# Substitutions in a nanobody against a DUF4276 family protein

The target was a DUF4276 family protein from Campylobacterota, possibly a single domain of it.

Target sequence: MSNVLIVESENDKFFIEALITNISANIEIGQPICAIDEYECLGGMSNLEERLRALTHRIIKGEIDRVGIIFDADAVGIEERTDQIQEKIDLIVAELPEESNKVKFFIYIQNSEGHGELETVLKAIKSEDAIVADCLESWQECLPDNKKLSSKEFDKFWIQIYQRYDCCTKKEQKQAGLKCNNEVSLKEKAIWNFDNKILNDLKKFLNELGDE

Starting nanobody (VHH), numbered sequentially along the chain: QVQLQESGGGLVAAGGSLRLSCAASGNTISDYTIGWYRQAPGKERELVASILSSGSTYYADSVKGRFTISRDNAKNTVYLAMASLKPEDTAVYYCAATNTYPLPSQLSSPKLYQYWGQGTQVTVSS

Predicted starting complex, target first:
């Protein structure tokens, strides 16, 4: 029996893997449902529906106990995103045979103070001084409105600058694409405070999903 | 798939007690998270109490210490024991079930629940 987790992006996968390193959880994290080069997961609800349908054969065979789903709150927030995901769950459950209804679903919405995405959370849990990255706040305010990055674009850019210029050595910066990316920072660097209270609900979610 | 039937409502004097029942058929009630919602005239439905498939319980602040949710697996039934009733507890009470295991931030959304009973009226007279 498996506990399966569906995530939006490869960076979500790296983040969750880093977070569960010290917990005893039986969680299978599959391929993310959105392409690595998407700034927004525009087909996310359709991709979620397809991924859930792909799991039904394993659910019917009794191979899956629990299905977890993590999506970003973005601008719409926790409640709206939860409702969208629950709608897709309802479609799948309606199609399952009666004996397969023992599978349980778990929803977590990535957020900081009710909105945002993974990068919003990462920015909130940084453990290093963000001297260079924090200058980006003034840079964004300086720009004309038609040149400003969206909140989502800005947070992603801020994280890239934090990792590269506040957290990597000058030697590492020469290979920044290999040494200063999200995968390396989450797996190999101590630049995130994984004990931050903002993560308490996510940790509770992961414990419930992976608990036998 | 699961069908829910509420019972136990009625008229009671302030300070009194009632026990609501939510009987399930078609599936095993302990496989679901069960929530009791209430709706007063002209108001939106609000969560009153829930019992998760794990057995964990949750209560709205307005009913803590007065209401108790419990589950009897042999009777395939969830109960809401209501004590120290107040006129503001007057509402139609609904039982609801979901396969989704709710986190605290998710408890307020009725859309989490796929299956609903038809409701039972509770009236608390002053």
């Amino acid at each position: 029996m498996s506990n399966v987790l569906i995530v939006e992006s490869e960076n979500d996968k790296f983040f969750i893997e880093a977070l569960i390193t010290n917990i005893s959880a039986n969680i299978e994290i599959g391929q993310p449902i959105c392409a690595i080069d998407e700034y927004e997961c525009l087909g996310g609800m359709s991709n979620l529906e397809e991924r859930l349908r792909a799991l039904t054969h394993r659910i019917i065979k009794g191979e899956i106990d629990r299905v977890g789903i993590i999506f970003d709150a973005d601008a719409v927030g926790i409640e709206e995103r939860t409702d969208q995901i629950q709608e897709k769950i309802d479609l799948i459950v309606a199609e399952l045979p009666e004996e397969s209804n023992k599978v349980k679903f778990f929803i977590y919405i990535q957020n900081s103070e009710g909105h945002g995405e993974l990068e919003t959370v990462l920015k909130a849990i940084k453990s290093e001084d963000a001297i260079v990255a924090d200058c980006l706040e003034s840079w964004q305010e300086c720009l004309p409105d038609n040149k400003k990055l969206s909140s989502k674009e800005f947070d992603k850019f801020w994280i890239q600058i934090y990792q590269r210029y506040d957290c990597c050595t000058k030697k590492e910066q020469k290979q920044a694409g290999l040494k200063c990316n999200n995968e390396v920072s989450l797996k190999e660097k101590a630049i995130w405070n994984f004990d931050n209270k903002i993560l308490n609900d996510l940790k509770k979610f992961l414990n419930e999903l992976g608990d036998e | 798939q699961v069908q829910l039937q509420e019972s136990g409502g009625g008229l009671v004097a302030a300070g009194g007690s009632l026990r609501l029942s939510c009987a399930a058929s078609g599936n095993t009630i302990s496989d679901y998270t069960i929530g009791w919602y209430r709706q007063a005239p002209g108001k939106e439905r609000e969560l009153v109490a829930s019992i998760l498939s794990s057995g964990s319980t949750y209560y709205a602040d307005s009913v803590k210490g007065r209401f108790t949710i419990s589950r009897d697996n042999a009777k395939n039934t969830v109960y809401l024991a209501m004590a120290s009733l107040k006129p503001e507890d007057t509402a139609v009470y609904y039982c609801a079930a979901t396969n989704t295991y709710p986190l605290p931030s998710q408890l307020s959304s009725p859309k989490l629940y796929q299956y609903w009973g038809q409701g039972t009226q509770v009236t608390v007279s002053s």

All structures and outcomes here were computed, and none was confirmed by experiment.

## Leucine in place of Gln106

With leucine in place of Gln106 in the nanobody's CDR3, the mutant scored below the starting design. The glutamine had rested against Thr82 on a target helix, whereas the mutant could not be placed reliably. Leucine has no amide, so the site may have needed a polar tip.

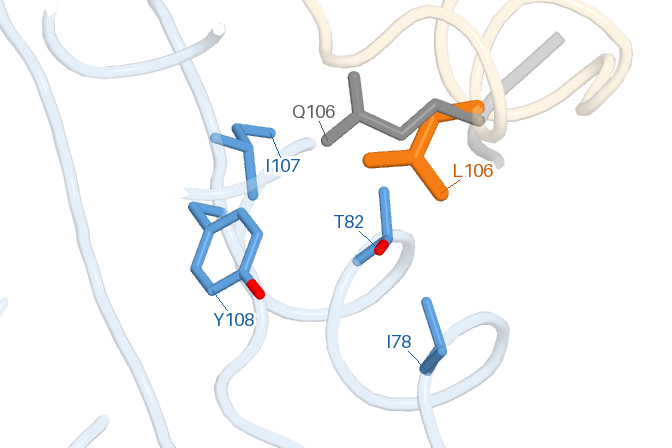
Leucine in place of Gln106, overlaid on the earlier pose near target Ile78, Thr82, Ile107 and Tyr108, with the old side chain gray, the new one orange and target residues blue. Each close-up shows one of several predicted models, with close polar atoms joined by dashes; the text goes by what most predictions agree on, which may be fewer bonds.

## Tyrosine in place of Ser53

Tyrosine in place of Ser53 in CDR2 came out behind in the prediction. The serine had only grazed target Lys104. No dependable binding mode emerged with tyrosine, whose ring was perhaps too bulky for this edge of the interface.

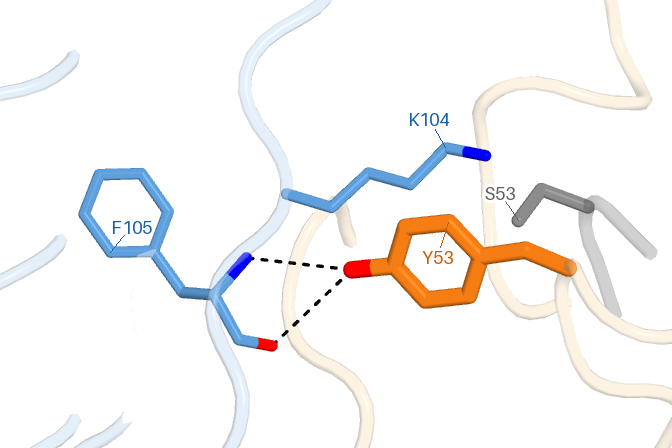
Tyrosine in place of Ser53, beside target Lys104 and Phe105.

## Histidine in place of Thr100 and methionine in place of Leu103

Histidine in place of Thr100, together with methionine in place of Leu103, was expected to reduce affinity. In CDR3, the threonine had hydrogen-bonded to target Gln86 and lain against target Ile107, while the leucine had met target Tyr108. The mutant's position was uncertain, and the loss could not be assigned to either substitution.

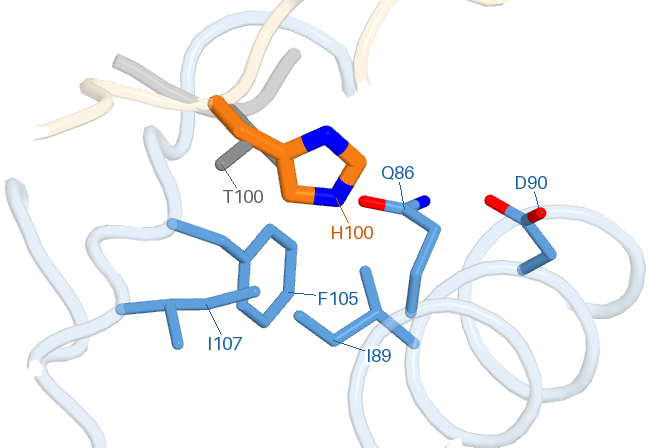
Histidine in place of Thr100, with target Gln86, Ile89, Asp90, Phe105 and Ile107.

## Asparagine in place of Gln106

The mutant with asparagine in place of Gln106 was predicted to bind more weakly. It had no trustworthy pose to compare with the glutamine's contact on target Thr82. Asparagine keeps the amide but is a carbon shorter, so together with the leucine result this suggested that both reach and polarity mattered.

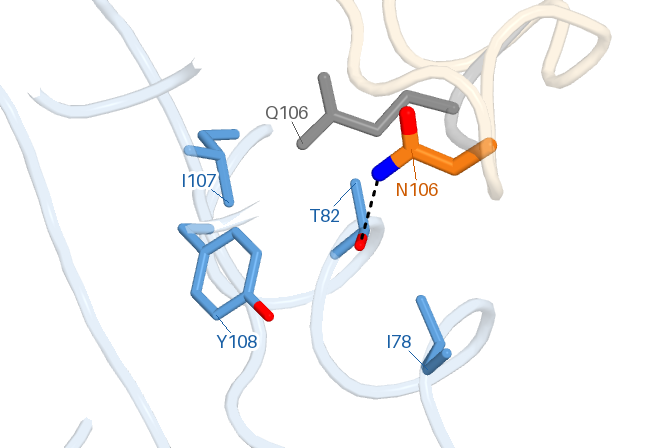
Asparagine in place of Gln106, near target Ile78, Thr82, Ile107 and Tyr108.

## Lysine in place of Ser53

Lysine in place of Ser53 scored below the running best, still the starting design, and left the docking unresolved. A positive charge beside target Lys104 could have been repelled, although the setback with tyrosine made size the simpler shared explanation.

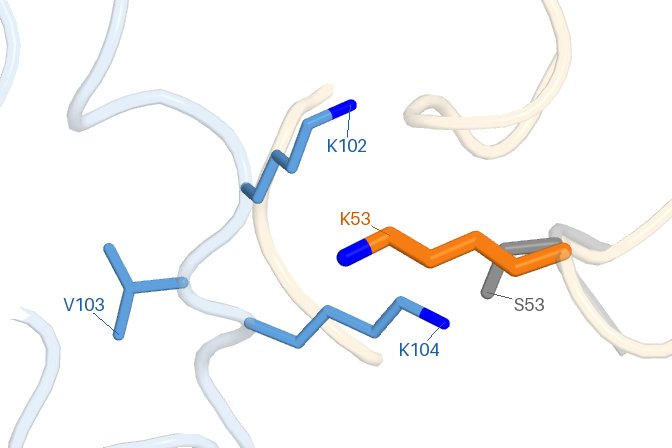
Lysine in place of Ser53, overlaid on the earlier pose near target Lys102, Val103 and Lys104.

## Phenylalanine in place of Leu52

With phenylalanine in place of Leu52 in CDR2, the mutant came out behind in the prediction. The leucine had made no consistent contact with the target, and the mutant found no reliable placement, so the contacts offered no explanation.

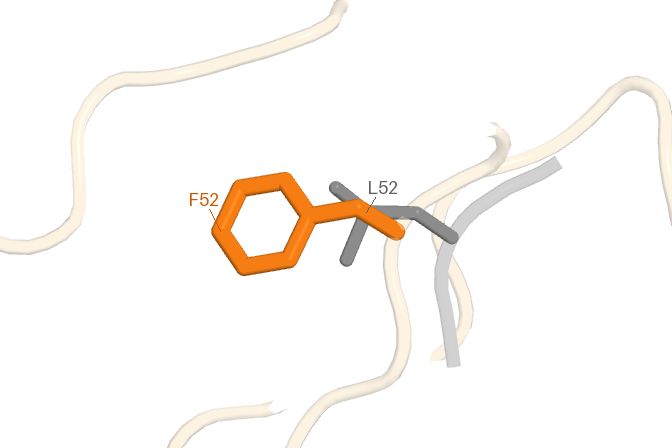
Phenylalanine in place of Leu52, with no target residue close enough to be drawn.

## Aspartate in place of Ser54

Aspartate in place of Ser54 in CDR2 was expected to enhance affinity, and this mutant became the running best. Neither side chain touched the target consistently. A longer-range attraction to target lysines was conceivable, but no direct contact accounted for the gain.

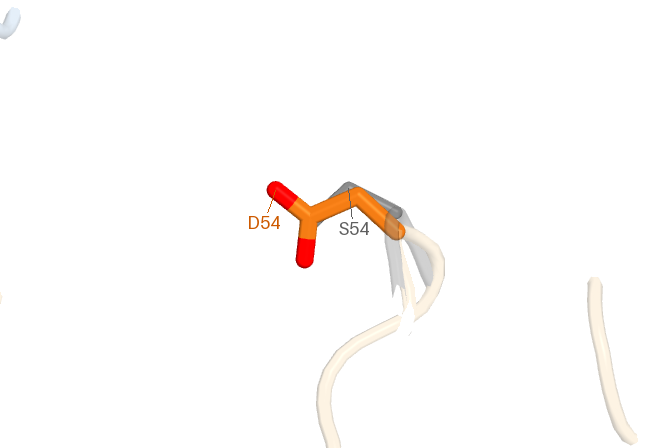
Aspartate in place of Ser54, with no target residue near enough to appear.

## Glutamine in place of Leu112

Glutamine in place of Leu112 in CDR3 scored far below the running best, which now carried Asp54. The leucine had leaned on target Gln86, and the mutant had no well-defined pose. Losing that nonpolar contact may have hurt, or the long polar side chain may have unsettled the loop.

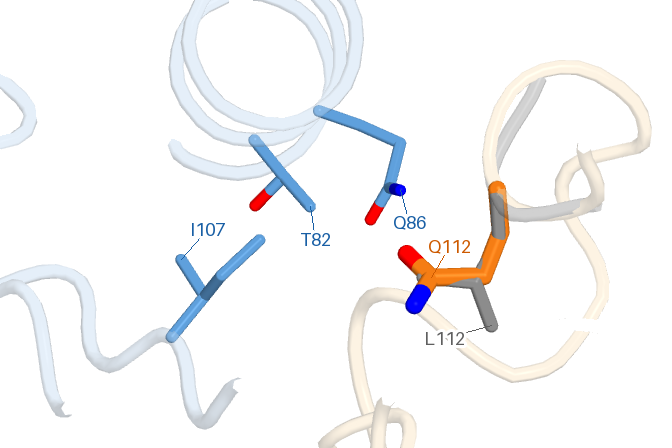
Glutamine in place of Leu112, overlaid on the earlier pose near target Thr82, Gln86 and Ile107.

## Aspartate in place of Thr100

The mutant with aspartate in place of Thr100 was predicted to bind much more weakly and could not be docked with confidence. Threonine had served both sides of a mixed site, hydrogen-bonding to Gln86 on the target's helix while fitting against Phe105 and Ile107 on its strand. Aspartate lacks the methyl group and would probably have paid heavily to bury its charge there.

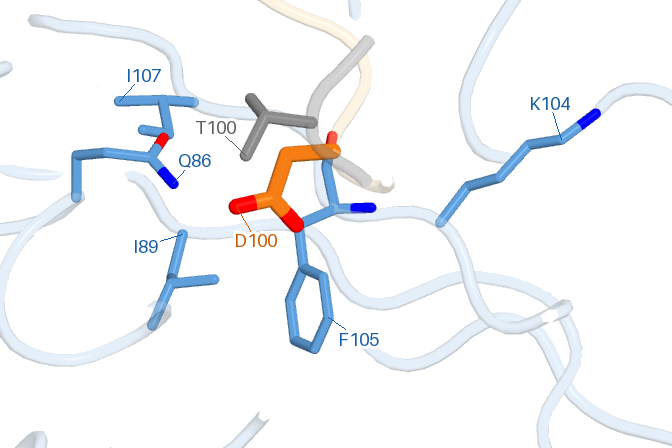
Aspartate in place of Thr100, overlaid on the earlier pose among target Gln86, Ile89, Lys104, Phe105 and Ile107.

## Tyrosine in place of Asn27

Tyrosine in place of Asn27 in CDR1 scored about level with the running best and was not kept. Asparagine had brushed target Glu98 and Asn101, while tyrosine brushed only Asn101. Elsewhere, nanobody Pro104 gained contact with target Lys204, and nanobody Gln114 a hydrogen bond to target Asp90. The nanobody's Gln1, Leu103 and Gln106 lost their packing against target Glu98, Tyr108 and Thr82, respectively. These changes may have offset each other.

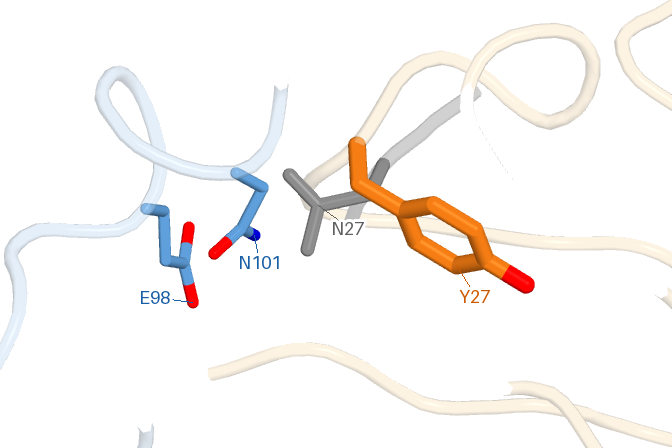
Tyrosine in place of Asn27, near target Glu98 and Asn101.

## Threonine in place of Ser53

Threonine in place of Ser53 left predicted affinity essentially unchanged, and the serine stayed. In the running best, serine hydrogen-bonded to target Lys104; threonine lay against that residue instead, and nanobody Gln106 lost its contact with target Thr82. Set beside tyrosine and lysine, this suggested that the position tolerated small side chains.

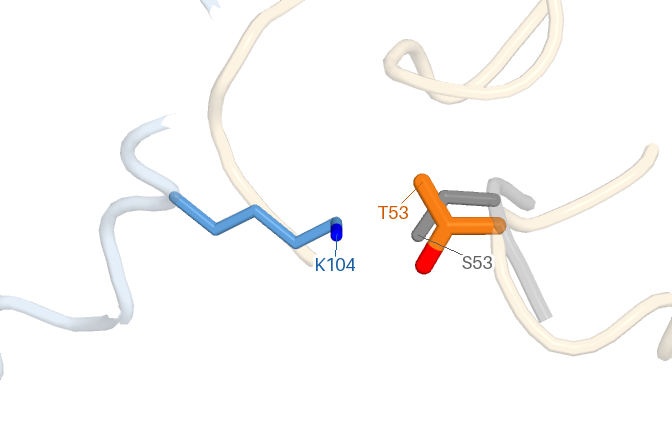
Threonine in place of Ser53, next to target Lys104.

## Threonine in place of Leu103

With threonine in place of Leu103, the mutant came out far behind in the prediction, with no dependable pose. Leucine had rested on the ring of target Tyr108. The shorter, more polar threonine probably could not cover that surface. Methionine had been tried only alongside another substitution, so whether other long nonpolar residues would serve remained open.

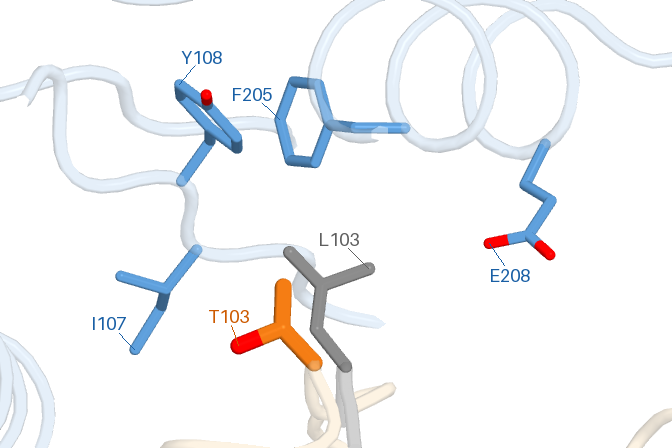
Threonine in place of Leu103, with target Ile107, Tyr108, Phe205 and Glu208.

## Valine in place of Pro102 and leucine in place of Pro110

Valine in place of Pro102, combined with leucine in place of Pro110, was predicted to bind much more tightly, and the pair joined Asp54 in the running best. Neither CDR3 proline had held a lasting target contact, and their replacements made only light ones, valine with target Ile107 and leucine with target Asp83.

The pose shifted, however. Nanobody Asp31 traded a salt bridge with target Lys102 for one with target Lys104, to which it also gained a backbone hydrogen bond, and nanobody Asp54 formed a salt bridge with target Lys204. Nanobody Ser53 lost its hydrogen bond to target Lys104, and nanobody Gln1 left target Glu98. Proline restricts the backbone, so the loop may have been freed to seat better, but neither substitution was tested alone.

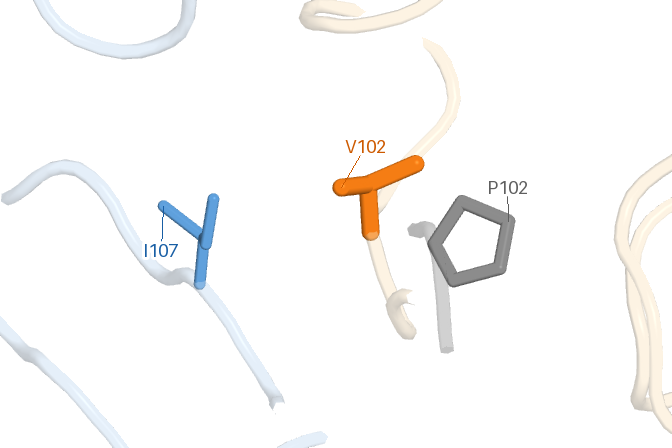
Valine in place of Pro102, beside target Ile107.

## Serine in place of Leu112

Serine in place of Leu112 came out roughly even with the new running best and was not carried forward. In the shifted pose, leucine only skimmed target Asp83 and Gln86, while serine sat against Gln86. Nanobody Asn99 gained a hydrogen bond to the backbone of target Val103, and nanobody Leu103 reached target Lys204 and Phe205. In exchange, nanobody Asp31 lost its salt bridge, and nanobody Thr100 and Tyr101 lost packing on target Phe105 and Phe205, respectively.

Polarity alone therefore seemed a poor explanation for the earlier glutamine result, although the loop had changed in between.

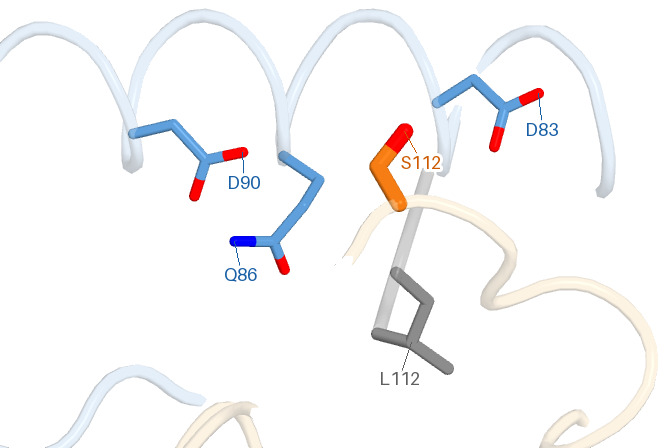
Serine in place of Leu112, near target Asp83, Gln86 and Asp90.

## Glutamate in place of Tyr101 and phenylalanine in place of Leu112

Glutamate in place of Tyr101, with phenylalanine in place of Leu112, scored far below the running best. The CDR3 tyrosine had lain against target Phe106, Phe205 and Glu208, its backbone hydrogen-bonded to that of target Phe105 and Ile107. Glutamate kept the backbone pairing and the Phe106 contact and formed a salt bridge with target Lys104, but no longer met Phe205 or Glu208. Phenylalanine, like leucine, only grazed target Asp83 and Gln86.

Nanobody Gln106 lost its hydrogen bonds to target Thr82 and the Ile107 backbone, Asp31 lost its salt bridge, and Asp54 came near the like charge of target Glu208. Nanobody Gln1 and Ser53 regained their earlier contacts. Losing the tyrosine ring was a plausible cause of the drop, though the substitutions were not separated.

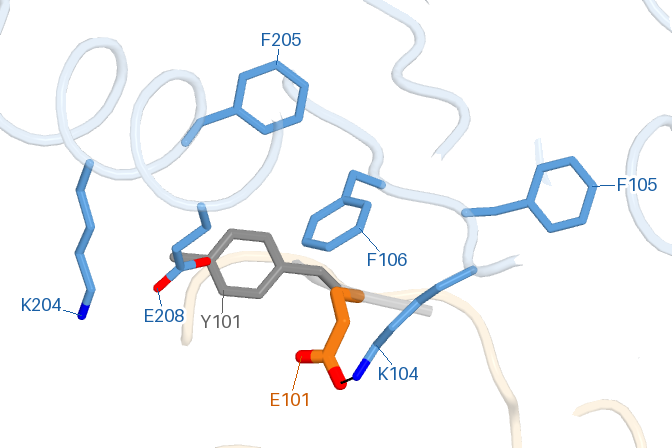
Glutamate in place of Tyr101, with target Lys104, Phe105, Phe106, Lys204, Phe205 and Glu208.

## Tyrosine in place of Leu52

Tyrosine in place of Leu52 came out ahead in the prediction and was kept. Neither residue engaged the target consistently, and the salt bridges from nanobody Asp31 and Asp54 to target Lys104 and Lys204 disappeared, so the contacts did not explain the gain. Phenylalanine had scored below leucine here in the starting design; either the hydroxyl or the intervening substitutions could have made the difference.

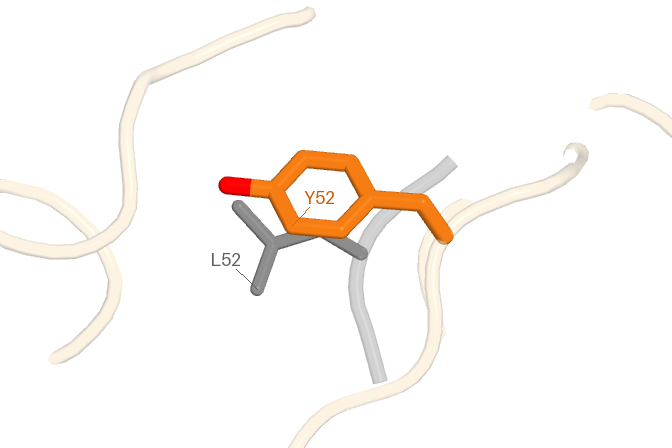
Tyrosine in place of Leu52, with no target residue within drawing range.

## The final design and what the target wanted

The best design carried Tyr52, Asp54, Val102 and Leu110. It scored far above the start and had a confidently predicted interface.

Final sequence: QVQLQESGGGLVAAGGSLRLSCAASGNTISDYTIGWYRQAPGKERELVASIYSDGSTYYADSVKGRFTISRDNAKNTVYLAMASLKPEDTAVYYCAATNTYVLPSQLSSLKLYQYWGQGTQVTVSS

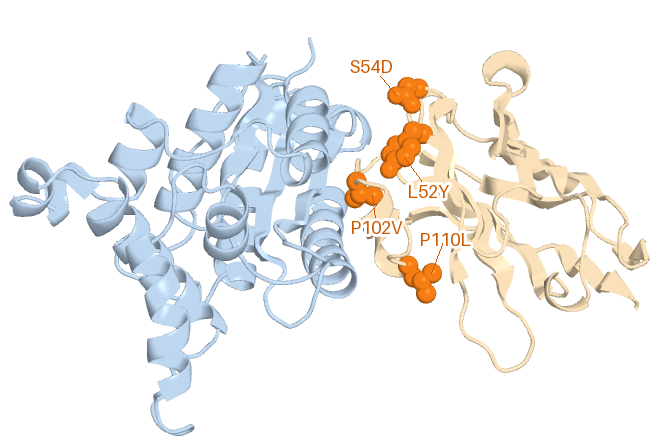
The final complex, with the target pale blue, the nanobody pale orange and the side chains that differ from the start as orange spheres.

The predictions favored a CDR3 that paired its backbone with the target's strand at Phe105 and Ile107 and reached the helices on either side. At nanobody position 100 they favored a small, uncharged residue, with threonine bonding to target Gln86 while fitting against Phe105 and Ile107. Position 101 appeared to suit an aromatic ring against target Phe106 and Phe205, and position 103 a sizeable nonpolar side chain on target Tyr108. Position 106 favored glutamine, long and polar enough to bond to target Thr82 and the Ile107 backbone while lying against Ile78 and Ile109.

Polar nanobody residues lined the acidic helix, with Ser109 bonding to target Asp83, Lys111 pairing with Glu87 and Gln114 bonding to Asp90, though none was varied. The salt bridges to target lysines seemed dispensable, and the final design even left Asp54 near target Glu208.

The predictions argued against charge at nanobody position 100, threonine at 103, leucine or asparagine at 106, large side chains at 53 and glutamine at 112. They favored replacing the prolines at 102 and 110 together, along with aspartate at 54 and, in that setting, tyrosine at 52. None of these retained residues made more than a light target contact when introduced, which suggested that positions around the interface mattered through how they presented it.